Student: The target is the WGR domain-containing protein from a Candidatus Woesearchaeota archaeon.
Target sequence: MPLPSASPPHNLLPFVIFTYSIENLSKTDKVRFYYAIKGRDGKSGIVKEWNIQQLGRAVLLVPESHEHDVRAFLEHWKSAFESRRVWTVGQ
Starting binder sequence: EKYIPLFFEEGDTFNFLYFKKENGEWKIVADFSFKKGDKKEKKDLFKYFVKNGSDEEAEIIFKIFLQ

This is the structural model for those sequences.
Amino acid sequence: MPLPSASPPHNLLPFVIFTYSIENLSKTDKVRFYYAIKGRDGKSGIVKEWNIQQLGRAVLLVPESHEHDVRAFLEHWKSAFESRRVWTVGQ
Amino acid sequence: EKYIPLFFEEGDTFNFLYFKKENGEWKIVADFSFKKGDKKEKKDLFKYFVKNGSDEEAEIIFKIFLQ
């Protein structure tokens, strides 16, 4: 339902999309990378710690406050990556 | 169902991606690109959100693109 004239305030917040590749990692390092991302149970790791939404296999939606953390993480693993600033609703 | 709208600019083009979580996976269910000042595409985007999004998302689209 549109609210053209009496709209309440909205939360449009900055996020960063990271896309990355780990094809250069050994099989063992790929496993370790996956555990660092989501933990051994698939529900922990940096995704949980930094409130990241994994939008695809190698696509992370990261709050702006954790952009530096994710960038450092990917650089530590020597992952090739690209990033782009986007906006979305908060939560 | 949960949805995540993403907005970003590239030059004079606004881009919109809309993700929906289906069966535990995020899927892109809408992908709009429009030049600044293209009112037809903005209206199509707004109509899409009125039908498929939340009231909050429709409000945000209205404020960004139709004001």
């Amino acid at each position: 339902m549109p609210l053209p004239s009496a709209s309440p305030p909205h939360n449009l917040l900055p996020f960063v999309i990271f896309t990355y590749s780990i094809e250069n990692l050994s099989k063992t390092d790929k496993v370790r990378f996956y555990y660092a991302i989501k933990g051994r149970d698939g529900k922990s790791g940096i995704v949980k710690e930094w409130n990241i939404q994994q939008l695809g296999r190698a696509v992370l939606l990261v709050p702006e406050s954790h952009e530096h953390d994710v960038r450092a993480f990917l650089e530590h693993w020597k992952s090739a990556f690209e990033s782009r600033r986007v906006w979305t609703v908060g939560q | 169902e949960k949805y995540i709208p993403l907005f970003f600019e590239e030059g004079d083009t606004f881009n919109f991606l809309y993700f929906k979580k289906e069966n535990g996976e995020w899927k892109i269910v809408a992908d709009f690109s429009f030049k600044k000042g293209d009112k037809k595409e903005k209206k199509d985007l707004f109509k899409y959100f009125v039908k498929n999004g939340s009231d909050e998302e429709a409000e945000i689209i209205f404020k960004i693109f139709l004001q």
Every structure and every change in binding discussed here is computed, not measured. The first step is F8E/E10Q/A58Y. On the binder's first strand, F8 lies against the target's R84 and V86, and E10 forms a salt bridge with R84. A58, on the second helix, touches nothing on the target. Does the trio strengthen binding?

Tutor: No, binding is predicted to stay about the same, so the starting design remains the baseline. E8 keeps both of F8's contacts and adds a salt bridge to R84, while Q10 loses its own and Y58 finds no partner. Probably one charge pair simply replaces another.

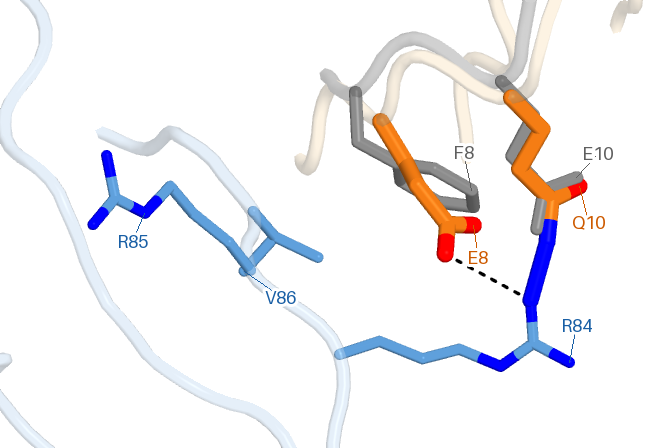
F8E and E10Q near target residues R84, R85 and V86, with the old side chains gray, the new ones orange and the target blue. Each close-up shows one of several predicted models, with close polar atoms joined by dashes; the text follows the consensus of the predictions, so the two can differ.

Student: Next is F19K. F19, on the second strand, rests on the target's L55. Where does the variant land relative to the baseline?

Tutor: Below it, by prediction, and F19 stays. The model can't place K19 with confidence. A charged lysine is likely a poor partner for greasy L55.

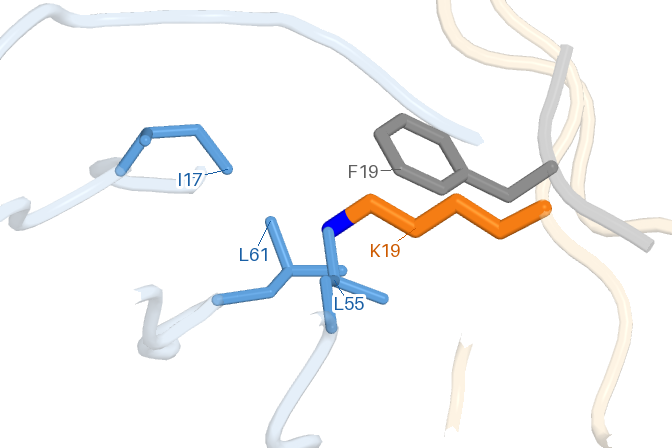
F19K beside target residues I17, L55 and L61.

Student: The next step is L45V/G53L/I64F. L45 in the first helix and G53 in a loop touch nothing on the target. I64, on the second helix, packs against the target's L12. How would you describe the impact?

Tutor: Positive, most likely, and all three substitutions join the baseline. F64 still reaches L12 and now covers P8 and P9 too, while V45 and L53 make no contact. F7 gains T88, and I4 loses Q53. The larger aromatic F64 may help by covering more greasy surface, but the three changes came together, so none can claim the credit.

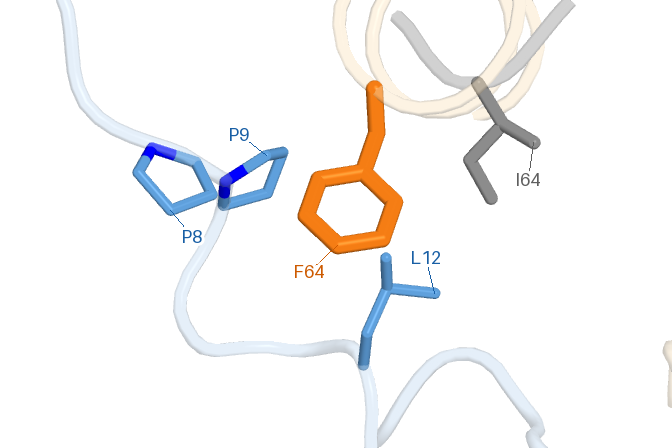
I64F beside target residues P8, P9 and L12.

Student: Now E9P. E9 is on the first strand, among residues that face the target, but has no contact of its own. Does the proline strengthen binding?

Tutor: Yes, by a large margin in the predictions, and P9 is carried forward. It makes no target contact either. The pose shifts, with I4 regaining Q53 and F7 giving up T88. These contacts don't explain so large a gain. Proline removes a negative charge and stiffens the chain, and either might contribute.

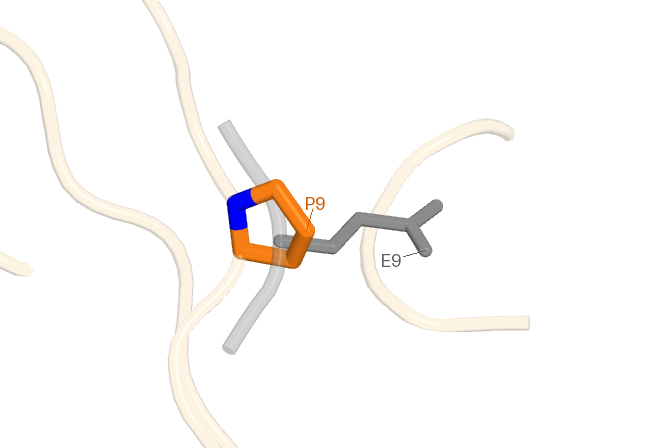
E9P, with no target residue close enough to be drawn.

Student: V50F comes next. V50 sits in the loop before the second helix and packs on the target's V89. Where does F50 land?

Tutor: Below the baseline, by prediction, so V50 stays. F50 loses the V89 contact and finds nothing to replace it. The ring is probably too bulky for this spot.

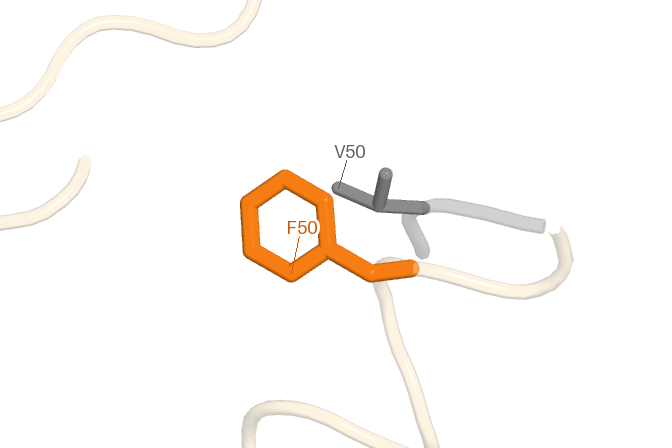
V50F, with no target residue close enough to be drawn.

Student: Two residues along that loop is N52, whose backbone hydrogen-bonds to the target's H10. What is the likely impact of N52Q?

Tutor: Negligible, most likely, and the baseline keeps N52. The side chain of Q52 hydrogen-bonds to the backbone of the target's G90 instead, and F7 gains L12 and T88. One polar contact seems to stand in for another.

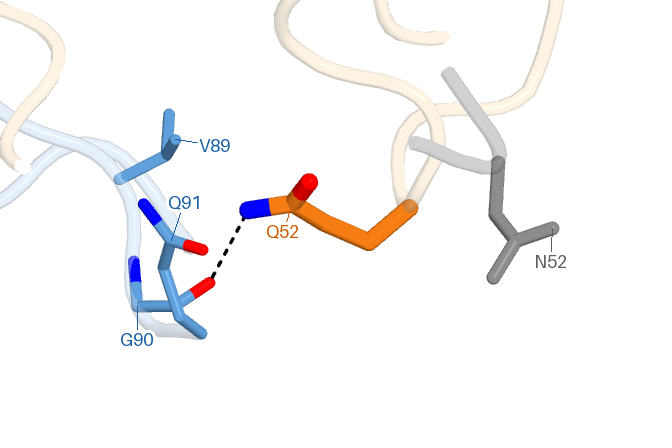
N52Q near target residues V89, G90 and Q91.

Student: Then F7Y. F7, on the first strand, pairs backbone to backbone with the target's W87, and its side chain packs on V89. Does adding a hydroxyl strengthen binding?

Tutor: No, binding is predicted to get much weaker, so F7 stays. Y7 keeps the backbone pairing and touches L3, P8 and W87, but it leaves V89. L6 gains T88, while F65 loses W87. The extra polar group probably sits badly among these mostly greasy neighbors.

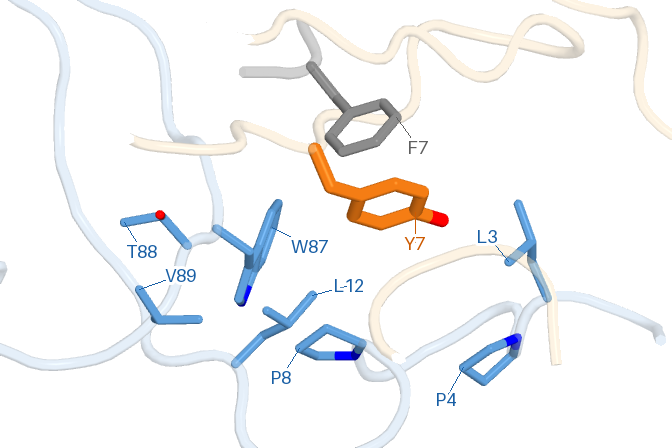
F7Y among target residues L3, P4, P8, L12, W87, T88 and V89.

Student: The next step is L6W/F8E/W26I. L6 packs on the target's L61, F8 on R84 and V86, and W26, on the third strand, on L55. Where does this variant land?

Tutor: Far below the baseline, by prediction, and none of the three is kept. No new side chain is placed confidently, so there are no contacts to read. The step changes the size or polarity of three contact residues at once, and the blame can't be divided. F8E was about neutral earlier, but alongside E10Q and in a different baseline.

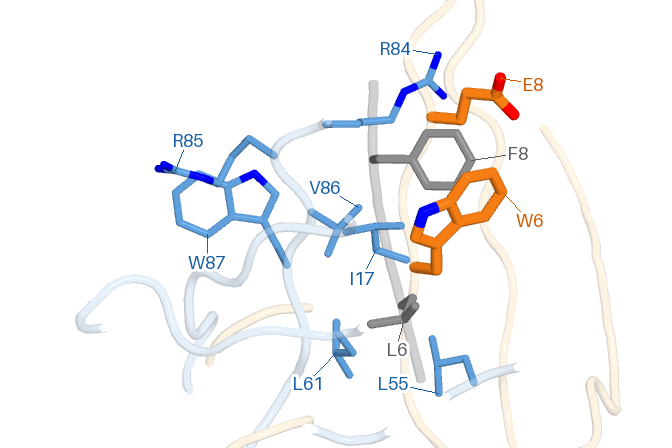
L6W and F8E near target residues I17, L55, L61, R84, R85, V86 and W87.

Student: What about F8M alone, with F8 still on R84 and V86?

Tutor: The impact is negligible, most likely, and F8 remains in the baseline. M8 keeps both contacts, and F7 picks up L12. Methionine is also large and greasy, which probably makes it a fair substitute.

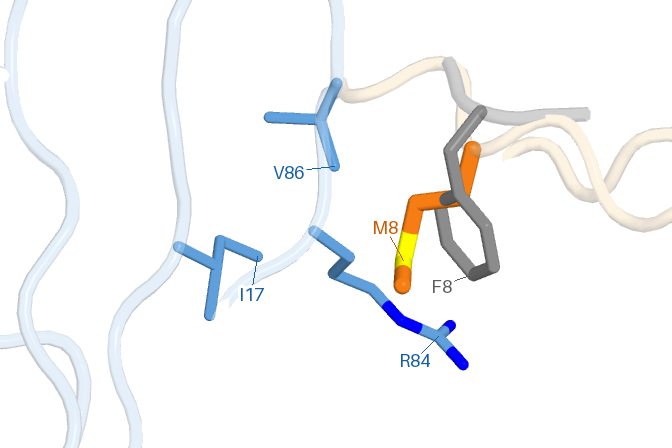
F8M beside target residues I17, R84 and V86.

Student: Now K51Y. K51, in the same loop as V50, only grazes the target's H10. Does tyrosine strengthen binding?

Tutor: No, it is predicted to weaken binding greatly, so K51 stays. Y51 touches nothing on the target, yet F7 gains T88, and L53 and I61 both gain V89. The contacts don't account for the drop.

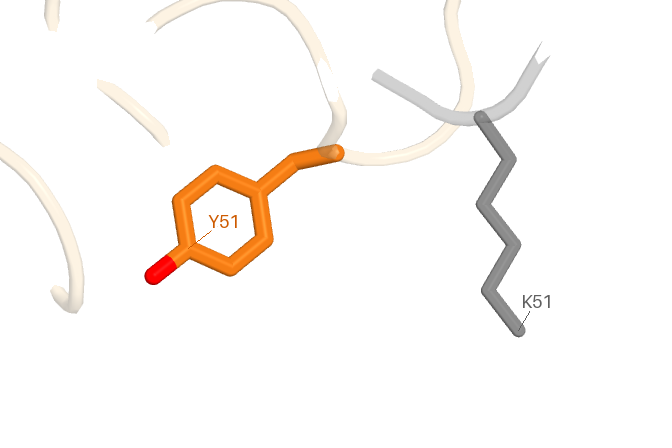
K51Y, with no target residue close enough to be drawn.

Student: And K51P at the same position, giving up the same slight touch on H10?

Tutor: On par with the baseline, by prediction, which still keeps K51. P51 has no target contact either. So losing the H10 touch probably isn't what hurts K51Y; the bulky tyrosine itself is the likelier problem.

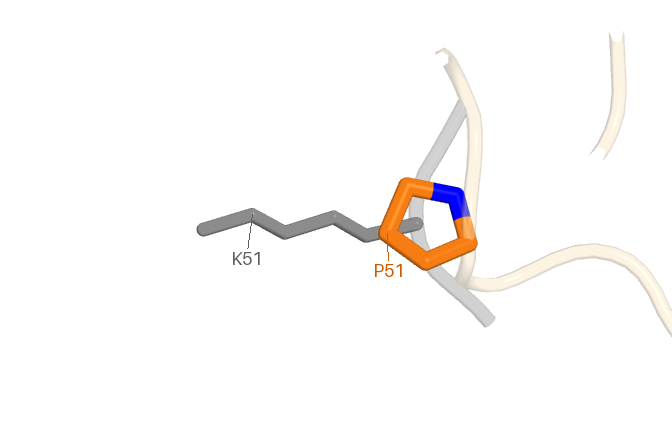
K51P, with no target residue close enough to be drawn.

Student: Next, F64L. In the current baseline, F64 packs on the target's L12 and W87. What would you expect from leucine?

Tutor: A strongly negative impact, most likely, so F64 stays. L64 manages only a light touch on P9, although L6 gains I17. Leucine is smaller and has no ring, so it probably covers too little of this surface.

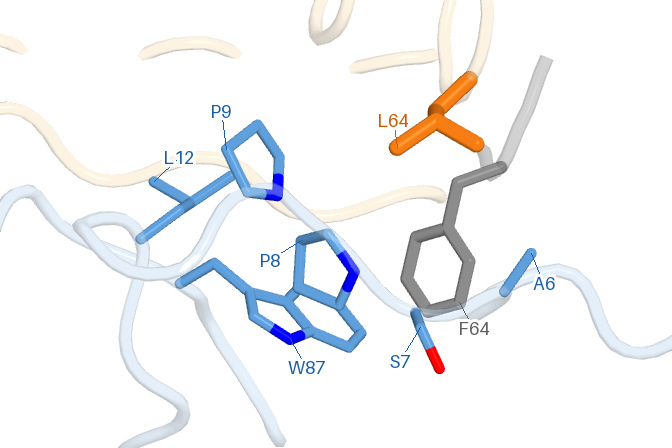
F64L among target residues A6, S7, P8, P9, L12 and W87.

Student: Its neighbor F65 packs on the target's W87. Does F65I strengthen binding?

Tutor: No, binding is predicted to get weaker, and F65 stays. I65 holds on to W87 and even adds L12, so the contact list doesn't explain the loss. Perhaps an aromatic ring is simply the better match for W87's own rings.

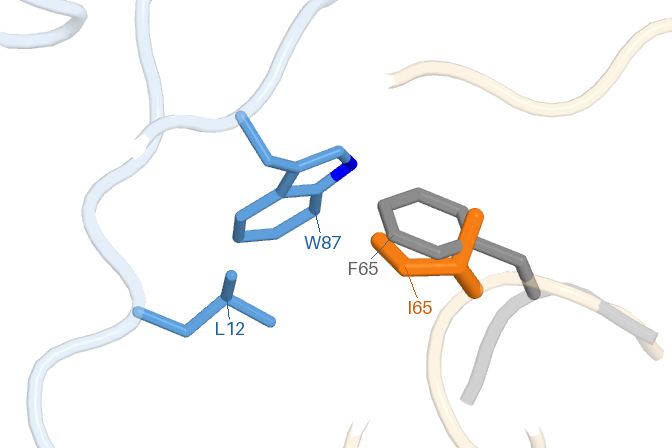
F65I beside target residues L12 and W87.

Student: Back to position 7 with F7V. F7 still pairs its backbone with W87 and packs on V89. Where does valine land?

Tutor: Above the baseline, by prediction, so V7 is carried forward. It keeps the backbone pairing and the V89 contact, and its side chain adds W87. P5 now pairs backbone to backbone with V89 instead of hydrogen-bonding to T88, L6 gains T88, and P9 gains M1. A small, greasy side chain probably lets the strand sit better here.

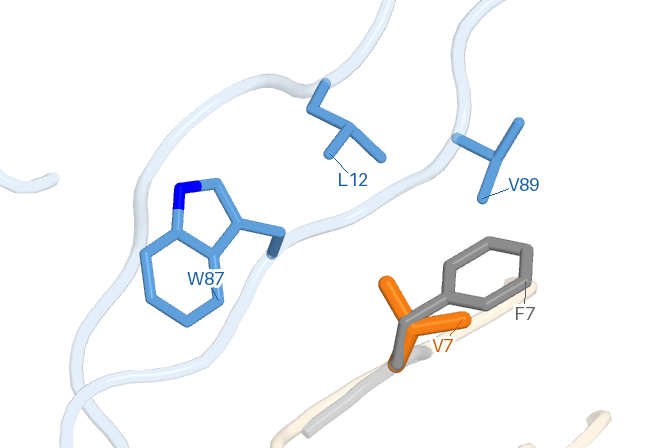
F7V beside target residues L12, W87 and V89.

Student: E10D keeps the charge but shortens the side chain. E10 makes only a light contact with the target's R84. What impact is likely?

Tutor: Negligible, most likely, and E10 stays. D10 doesn't reach R84 in any steady way, so that faint contact probably contributes little.

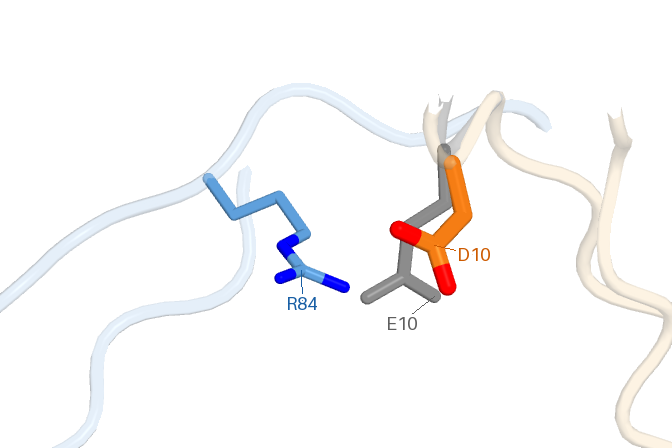
E10D beside target residue R84.

Student: V50F comes up again, now in the baseline with V7. V50 still packs on V89. Does phenylalanine strengthen binding this time?

Tutor: No, it is predicted to be much weaker, and V50 stays. F50 does reach T88 and V89 here, but P5 loses its backbone pairing and packing with V89 and hydrogen-bonds to T88 instead. L6 trades T88 for V86, and E10 gains a salt bridge with R84. The larger ring probably disturbs the neighboring strand contacts.

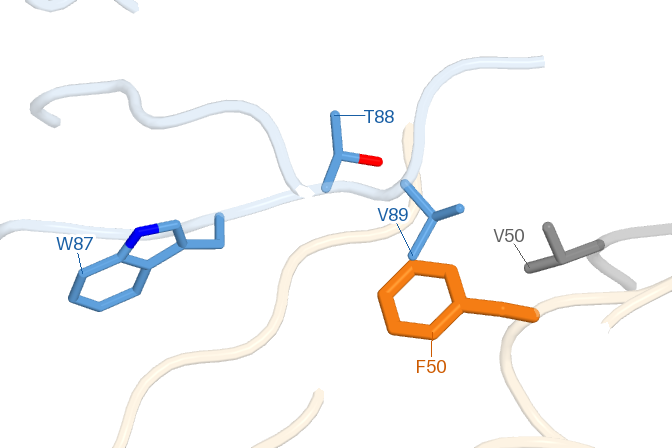
V50F beside target residues W87, T88 and V89.

Student: G37S is in a loop, where G37 touches nothing on the target. Where does it land?

Tutor: Far below the baseline, by prediction, so G37 stays. S37 makes no contact either, but P5's backbone bond moves from V89 to T88, L6 swaps T88 for I17, and V7 loses V89. E10 gains a salt bridge with R84. Glycine is the most flexible residue, so the loop may need that freedom, though the contacts can't prove it.

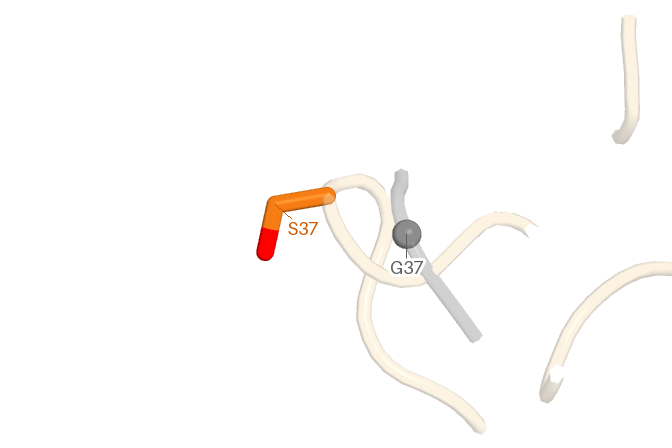
G37S, with no target residue close enough to be drawn.

Student: Then E10L, replacing the residue that lightly touches R84. How would you describe its impact?

Tutor: Strongly negative, most likely, so E10 stays. L10 has no confident placement. A greasy side chain is probably a poor neighbor for charged R84, whereas aspartate was tolerated.

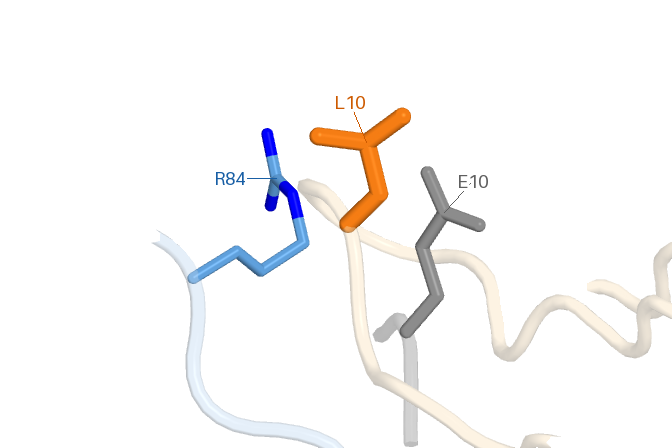
E10L beside target residue R84.

Student: And I61H? I61, on the second helix, packs on the target's L12. Does histidine strengthen binding?

Tutor: No, binding is predicted to get much weaker, and I61 stays. The model places H61 without confidence. Histidine is more polar than isoleucine, so it probably suits greasy L12 poorly.

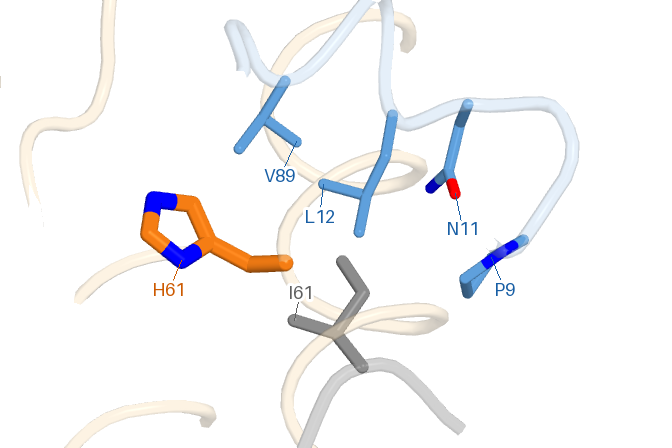
I61H near target residues P9, N11, L12 and V89.

Student: Which design is the overall best, then?

Tutor: The one that includes F7V. It carries F7V, E9P, L45V, G53L and I64F, and it is predicted to bind far better than the starting design.
Final binder sequence: EKYIPLVFPEGDTFNFLYFKKENGEWKIVADFSFKKGDKKEKKDVFKYFVKNLSDEEAEIIFKFFLQ

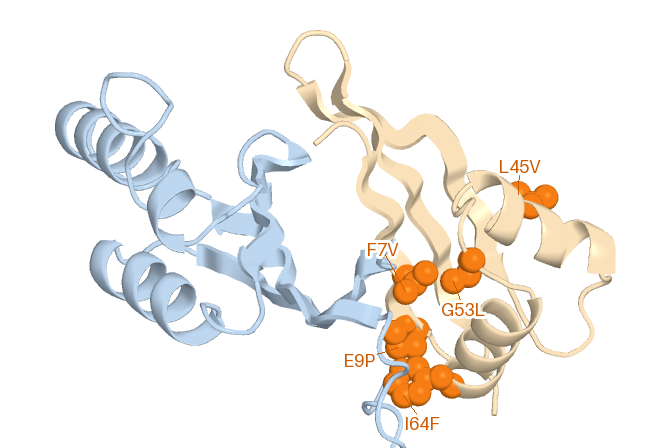
The whole final complex, with the target pale blue, the binder pale orange and the side chains that differ from the start as orange spheres.

Student: What does this target want from a binder?

Tutor: The predictions favor a first strand that pairs its backbone with the target's W87 and V89, through binder V7 and P5. Position 7 favors small, greasy valine over phenylalanine, and tyrosine fares worst. P9 brings a large predicted gain, for reasons that remain unclear. F8 can become methionine at little cost. Position 10, near R84, tolerates aspartate but not leucine.

On the second helix, keep the aromatics: F64 over the target's P4, S7, P8, P9 and L12, and F65 on L12 and W87. Keep I61 greasy against L12. F19 should stay greasy against L55. W26 packs there too, but it was changed only alongside others, so its own role is unsettled.

In the loops, V50 should stay small against V89, and K51 accepts proline but not tyrosine. G37 is best left alone even though it touches nothing. Above all, avoid putting charge or extra polarity on the greasy contacts, and avoid bulk in the loop beside V89.